# Nanobody design against the pseutarin-C plastocyanin-like domain

The target was the plastocyanin-like domain of the non-catalytic subunit of venom prothrombin activator pseutarin-C.

Target sequence: SQKFFNREYVLMFSVFDESKNWYRKPSLQYTINGFANGTLPDVQACAYDHISWHLIGMSSSPEIFSVHFNGQTLEQNHYKVSTINLVGGASVTADMSVSRTGKWLISSLVAKHLQAGMYGYLNIK

Starting nanobody, numbered sequentially: QLQLVESGGGLVQAGGSMRLSCAASRNILFYLMGWHRQAPGKQRELVAKIVYRFPSYADSVKGRFTISRDNTKNTVYLQMNSLKVEDTAVYYCAATGRFGSWEYWGQGTQVTVSS

Structure prediction before any mutation:
């Protein structure tokens, strides 16, 4: 219970459905931390960092986010995993021991999420 | 740039209660927010943190302190109950940024617990 983390991050994967607003404009907005259209600022880390990721799903309708960190392995409850599935309202903590430098994609493996710009990058120096 | 301003500190008797507030200059929904404290001659320590609606606490304050947030007011609170003399410290509001560490800090508010 005393695992050391030298970095902690929150990534909130969100679908905001505007189809029920008073403007009657059908609109879905897919964001990470409120950033849409690929505008999430790069997440910064260093090689050999130990990262605790707080991954949160937020959706007004049924939605599954298939969170993936390209080039990296996550650990959840002592098991190595390649993806984390989030439903709306869920919170998952996943650990990462960073070893590879570079700029690596953070995304959902659901095609509509990626195509809507719900992605960002982990920049490891 | 996120700016944080604490308020609500002061003098209180042991066993009493106090509520600290931390006003943020912008939307805090996506920030990991926390309260730290530093007693004279001691290192600054994390007291409580909140991720979205999920709080966590240092063992020394569990059951006595409650962290909460009001996203419509961009404010984080620390409700401190059953205060002890050892809770005397400067309390700092903090937020993590894109570098994954506590990057944004308030100036602090003094809490003094007298016996």

All structures here were predicted, and every binding outcome was computed from their interfaces rather than measured.

## 1. Leucine at position 96

Mutating T to L at position 96, in CDR3, left predicted binding essentially unchanged. The threonine had only grazed target E8, and the leucine design could not be placed reliably on the target, so its contacts offered no explanation. The starting nanobody remained the parent.

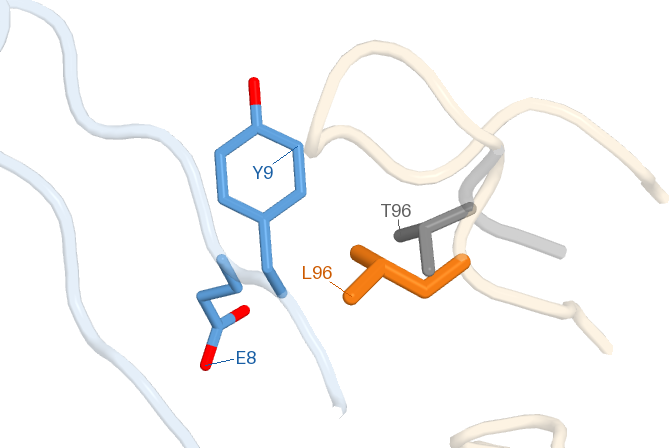
T to L at position 96 beside target E8 and Y9, with the old side chain gray, the new one orange and target residues blue. Each close-up shows one of several predicted models, with close polar atoms joined by dashes; the discussion ignores those that don't recur across predictions.

## 2. Proline at position 98

The CDR3 mutation R to P at position 98 was predicted to boost binding slightly. Binder R98 had formed a backbone-to-backbone hydrogen bond with target Q44, whereas proline just brushed target Y9 and Q44. Contacts alone did not explain the gain, though proline restricts the backbone and may have steadied the loop. This design became the parent.

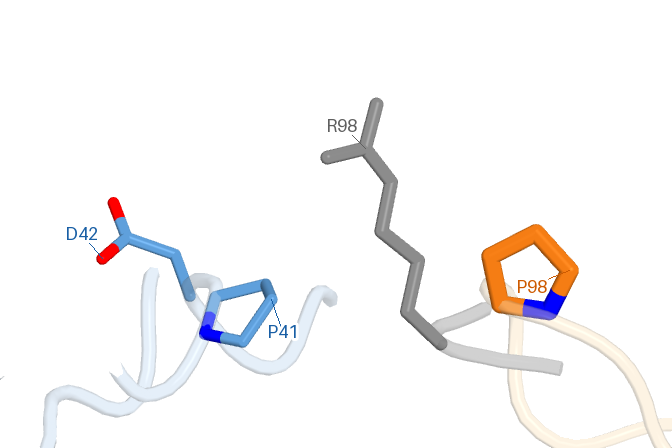
R to P at position 98, with target P41 and D42.

## 3. Alanine at position 96

With T to A at position 96, predicted binding was sharply reduced. Threonine's contact with target E8 had been marginal, yet the alanine design had no dependable binding orientation. The larger side chain may have helped support CDR3, and the parent kept it.

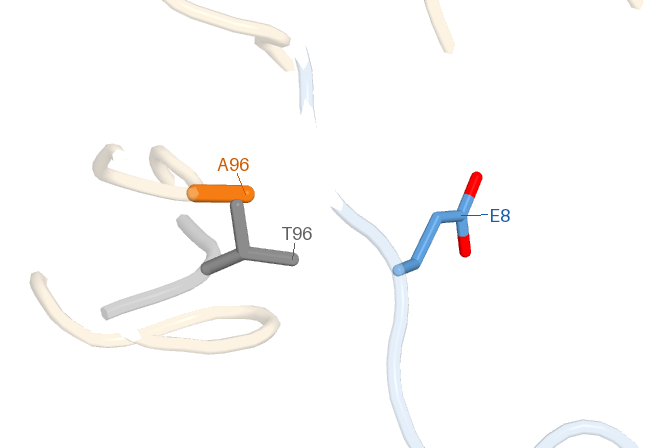
T to A at position 96, with target E8.

## 4. Leucine at position 54

Changing F to L at position 54, in CDR2, roughly matched the parent in silico. Both side chains rested against target S91, and binder L29 gained a contact with target M12. The aromatic ring therefore seemed dispensable, but the mutation was not carried forward.

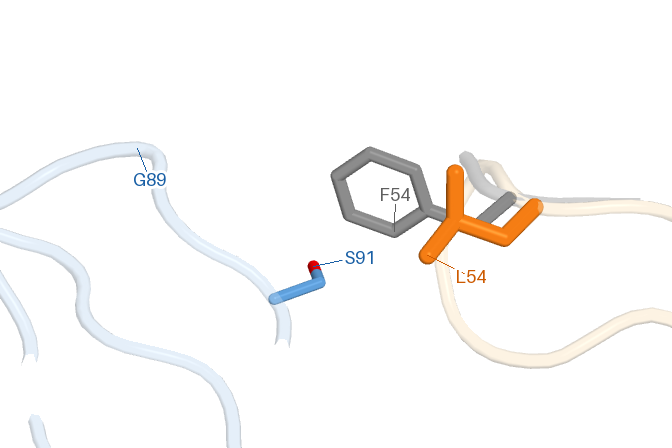
F to L at position 54, with target G89 and S91.

## 5. Methionine at position 102

The design with W to M at position 102, in CDR3, underperformed in silico and was dropped. Tryptophan had made only glancing contact with target E8, and with methionine the binder's placement became uncertain. So faint a contact explained little, and the ring may instead have braced the loop.

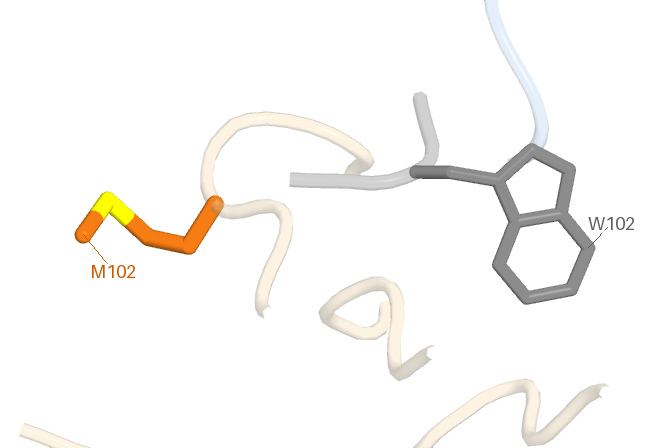
W to M at position 102, with the parent overlaid on the new pose and no target residue near enough to draw.

## 6. Glutamate at position 53

Predicted binding was probably reduced by R to E at position 53, in CDR2. Arginine had donated a hydrogen bond to the backbone of target G89, while glutamate, whose charged side chain cannot donate one, made no consistent target contact. New contacts from binder L29 to target M12 and binder F54 to target A90 apparently did not compensate. R53 stayed.

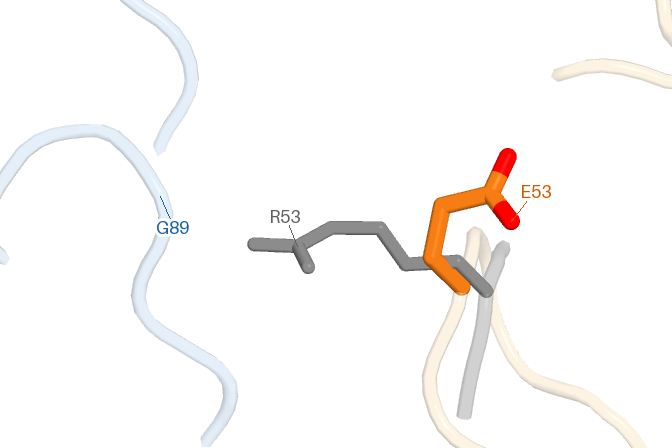
R to E at position 53, with target G89.

## 7. Phenylalanine at position 52

The CDR2 mutation Y to F at position 52 made little difference to predicted binding. Either ring lay against the hydrophobic target residues M12, I56 and M58, suggesting that the hydroxyl contributed little. Binder L29 and F54 again picked up target M12 and A90, respectively, without evident benefit. The parent kept Y52.

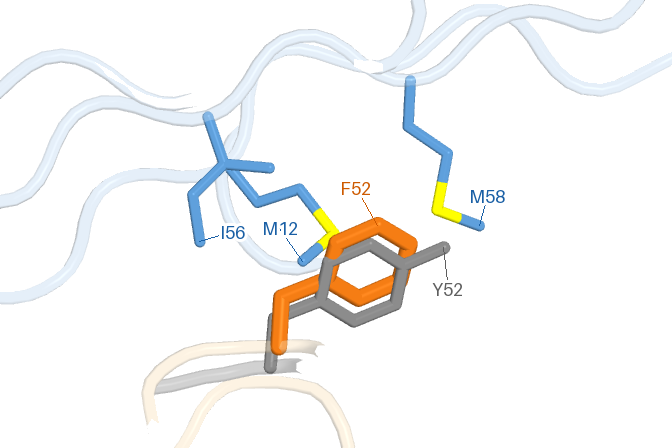
Y to F at position 52, with target M12, I56 and M58.

## 8. Isoleucine at position 52

Mutating Y to I at position 52 was predicted to diminish binding greatly. Tyrosine had covered target M12, I56 and M58, but isoleucine yielded no trustworthy complex and was discarded. Since phenylalanine had been tolerated, this patch seemed to need the reach and flat face of an aromatic ring, which pairs well with methionine.

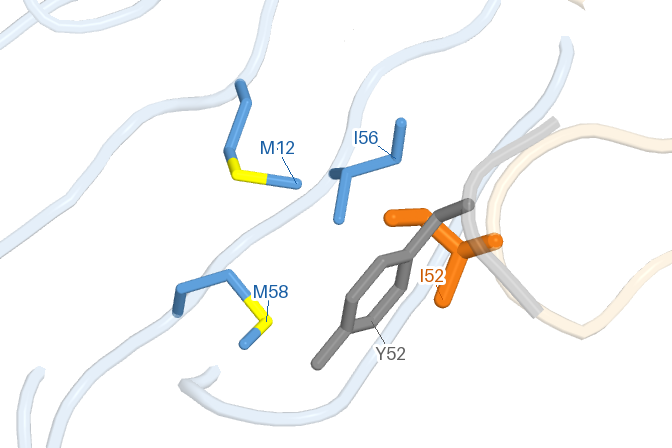
Y to I at position 52, with target M12, I56 and M58.

## 9. Leucine at position 96, alongside P98

On the parent containing P98, T to L at position 96 improved predicted binding, and this design became the new parent. Leucine settled against target E8, which threonine had only skimmed, plausibly using the nonpolar stem of the glutamate. Binder L32 traded target E8 for V10 and H54, and binder F54 gained target A90.

The same mutation had been neutral in design 1, where position 98 was still arginine. Its benefit thus appeared to depend on the proline, perhaps through the shape of CDR3.

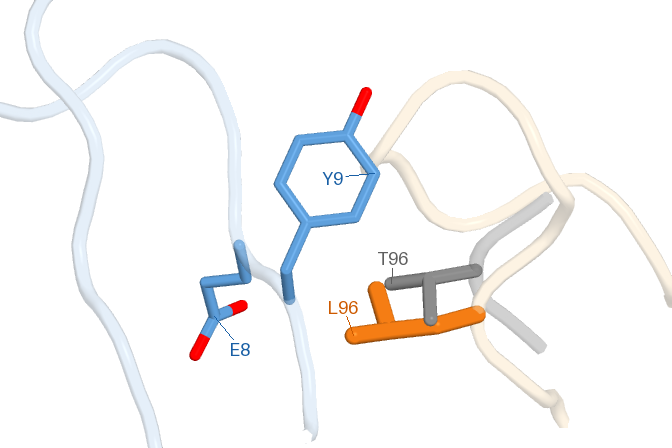
T to L at position 96, with target E8 and Y9.

## 10. Leucine at position 30

The design carrying F to L at position 30, in CDR1, heavily underperformed the parent in silico. Phenylalanine had nestled against target M12 and the loop residues N33 and G34, whereas the leucine design lacked a well-defined position on the target. A smaller, nonplanar side chain may have been unable to span strand and loop. F30 was retained.

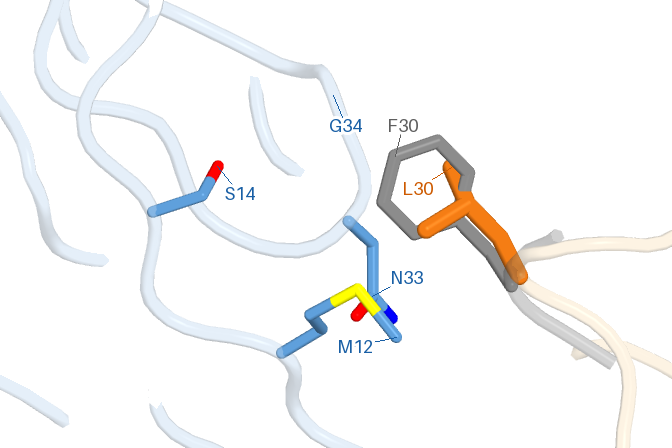
F to L at position 30, with target M12, S14, N33 and G34.

## 11. Tyrosine at position 51

Predicted binding was much reduced by V to Y at position 51, in CDR2. Valine had fitted against target V10 and I56, and no reliable arrangement emerged with tyrosine. The ring was probably too bulky for a position so close to the target's strands, and V51 stayed.

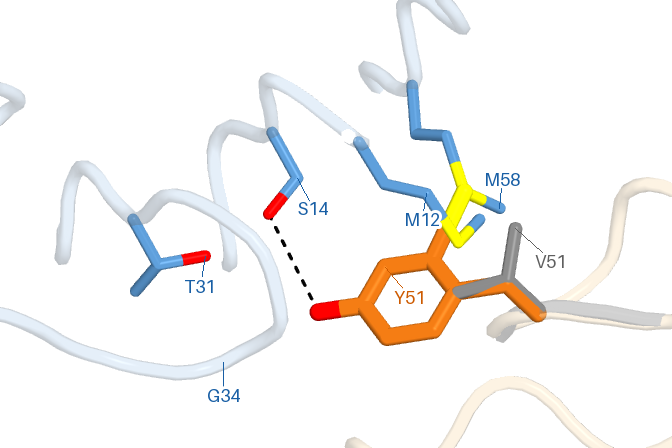
V to Y at position 51, with the parent overlaid on the new pose near target M12, S14, T31, G34 and M58.

## 12. Glutamine at position 49

Changing K to Q at position 49, in CDR2, was predicted to diminish binding severely. Lysine had formed a salt bridge with target E8, and the glutamine design could not be positioned with confidence. Glutamine is polar but neutral and shorter, so loss of the charge pair was the likely cause. The mutation was rejected.

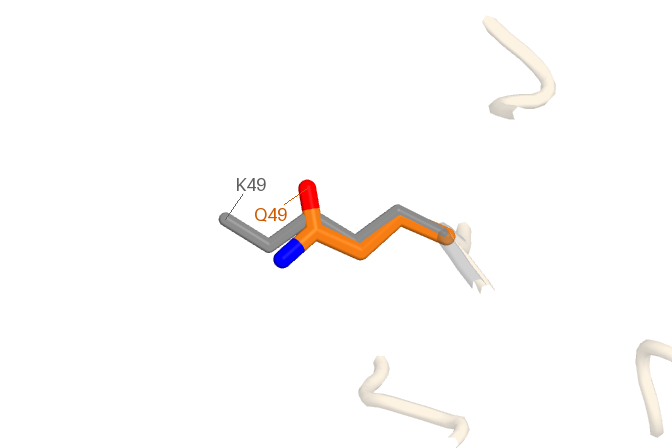
K to Q at position 49, with the parent overlaid on the new pose and no target residue near enough to draw.

## 13. Tyrosine at position 53

With R to Y at position 53, the design underperformed by a wide margin in silico and was set aside. Arginine had hydrogen-bonded to the backbone of target G89, while tyrosine left the binding mode unresolved. Together with the probable decline for glutamate, this suggested a preference for a long, flexible, positive side chain.

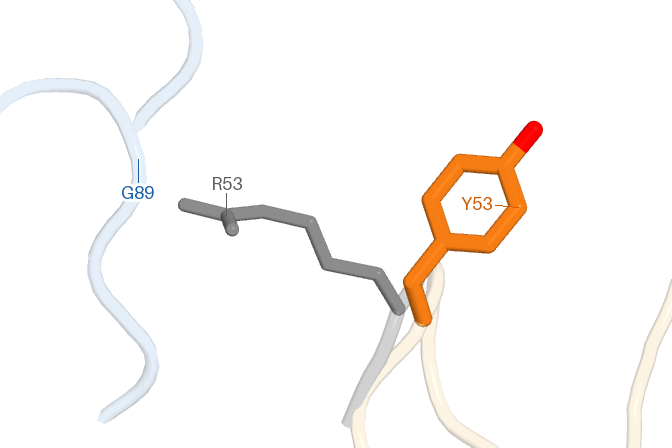
R to Y at position 53, with target G89.

## 14. Tyrosine at position 49

The mutation K to Y at position 49 greatly reduced predicted binding. Tyrosine could not reproduce lysine's salt bridge to target E8, and the modelled complex was unreliable. Two quite different neutral replacements had now fared poorly, pointing to the charge as the important feature. The parent kept K49.

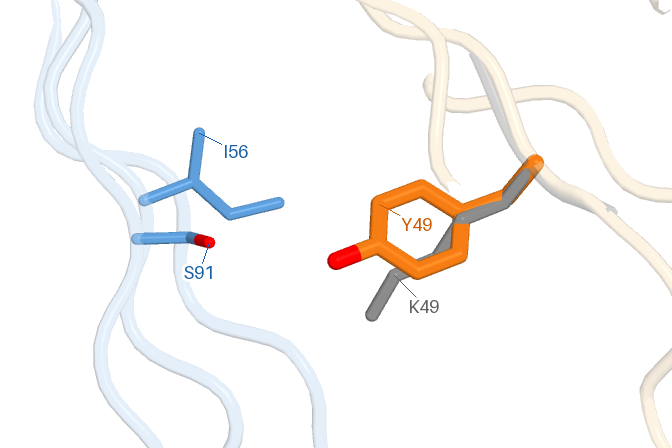
K to Y at position 49, with the parent overlaid on the new pose near target I56 and S91.

## 15. Glutamate at position 54

The design with F to E at position 54 outperformed the parent in silico and was adopted. Phenylalanine had contacted target I56, A90 and S91, of which glutamate kept only S91. Elsewhere, binder L29 gained target M12, binder Y52 gained target G89, and binder V51 exchanged target I56 for H54.

Binder R53 lost its hydrogen bond to target G89, so that bond alone seemed unlikely to explain the earlier results at position 53. Since leucine had been neutral at position 54 on an earlier parent, the gain may have come from placing a polar group beside the target's serine and letting CDR2 resettle.

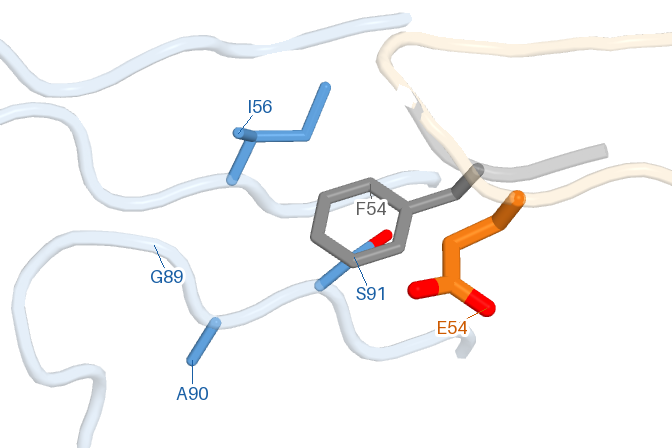
F to E at position 54, with target I56, G89, A90 and S91.

## The final design and what the target favored

Design 15 was the best overall, combining T to L at position 96, R to P at position 98 and F to E at position 54. Its predicted binding was greatly improved over the starting nanobody, and its interface was modelled with moderate confidence.

Final sequence: QLQLVESGGGLVQAGGSMRLSCAASRNILFYLMGWHRQAPGKQRELVAKIVYREPSYADSVKGRFTISRDNTKNTVYLQMNSLKVEDTAVYYCAALGPFGSWEYWGQGTQVTVSS

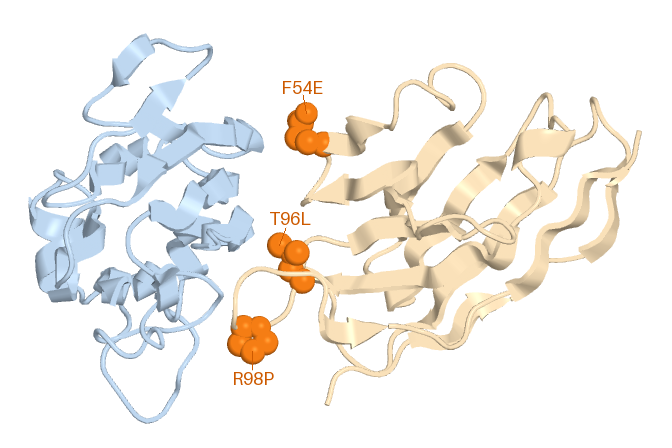
The whole final complex, with the target pale blue, the binder pale orange and side chains that differ from the start as orange spheres.

The predictions favored aromatic rings at binder positions 30 and 52, the first against target M12, N33 and G34, and the second, either Y or F, against target M12 and I56. Binder L29, L32 and a compact V51 extended this nonpolar cover over target M58, H54 and V10. Target E8 was the other focus, engaged by the binder's positive K49, by L96 and by the backbone of G100. Next to it, binder F99 made backbone hydrogen bonds with target R7 and Y9.

The predictions also favored pairing L96 with P98, retaining R53 and W102, and placing glutamate at binder position 54. They argued against aliphatic replacements for the rings at 30 and 52, bulk at 51, a neutral residue at 49, and trimming 96 to alanine.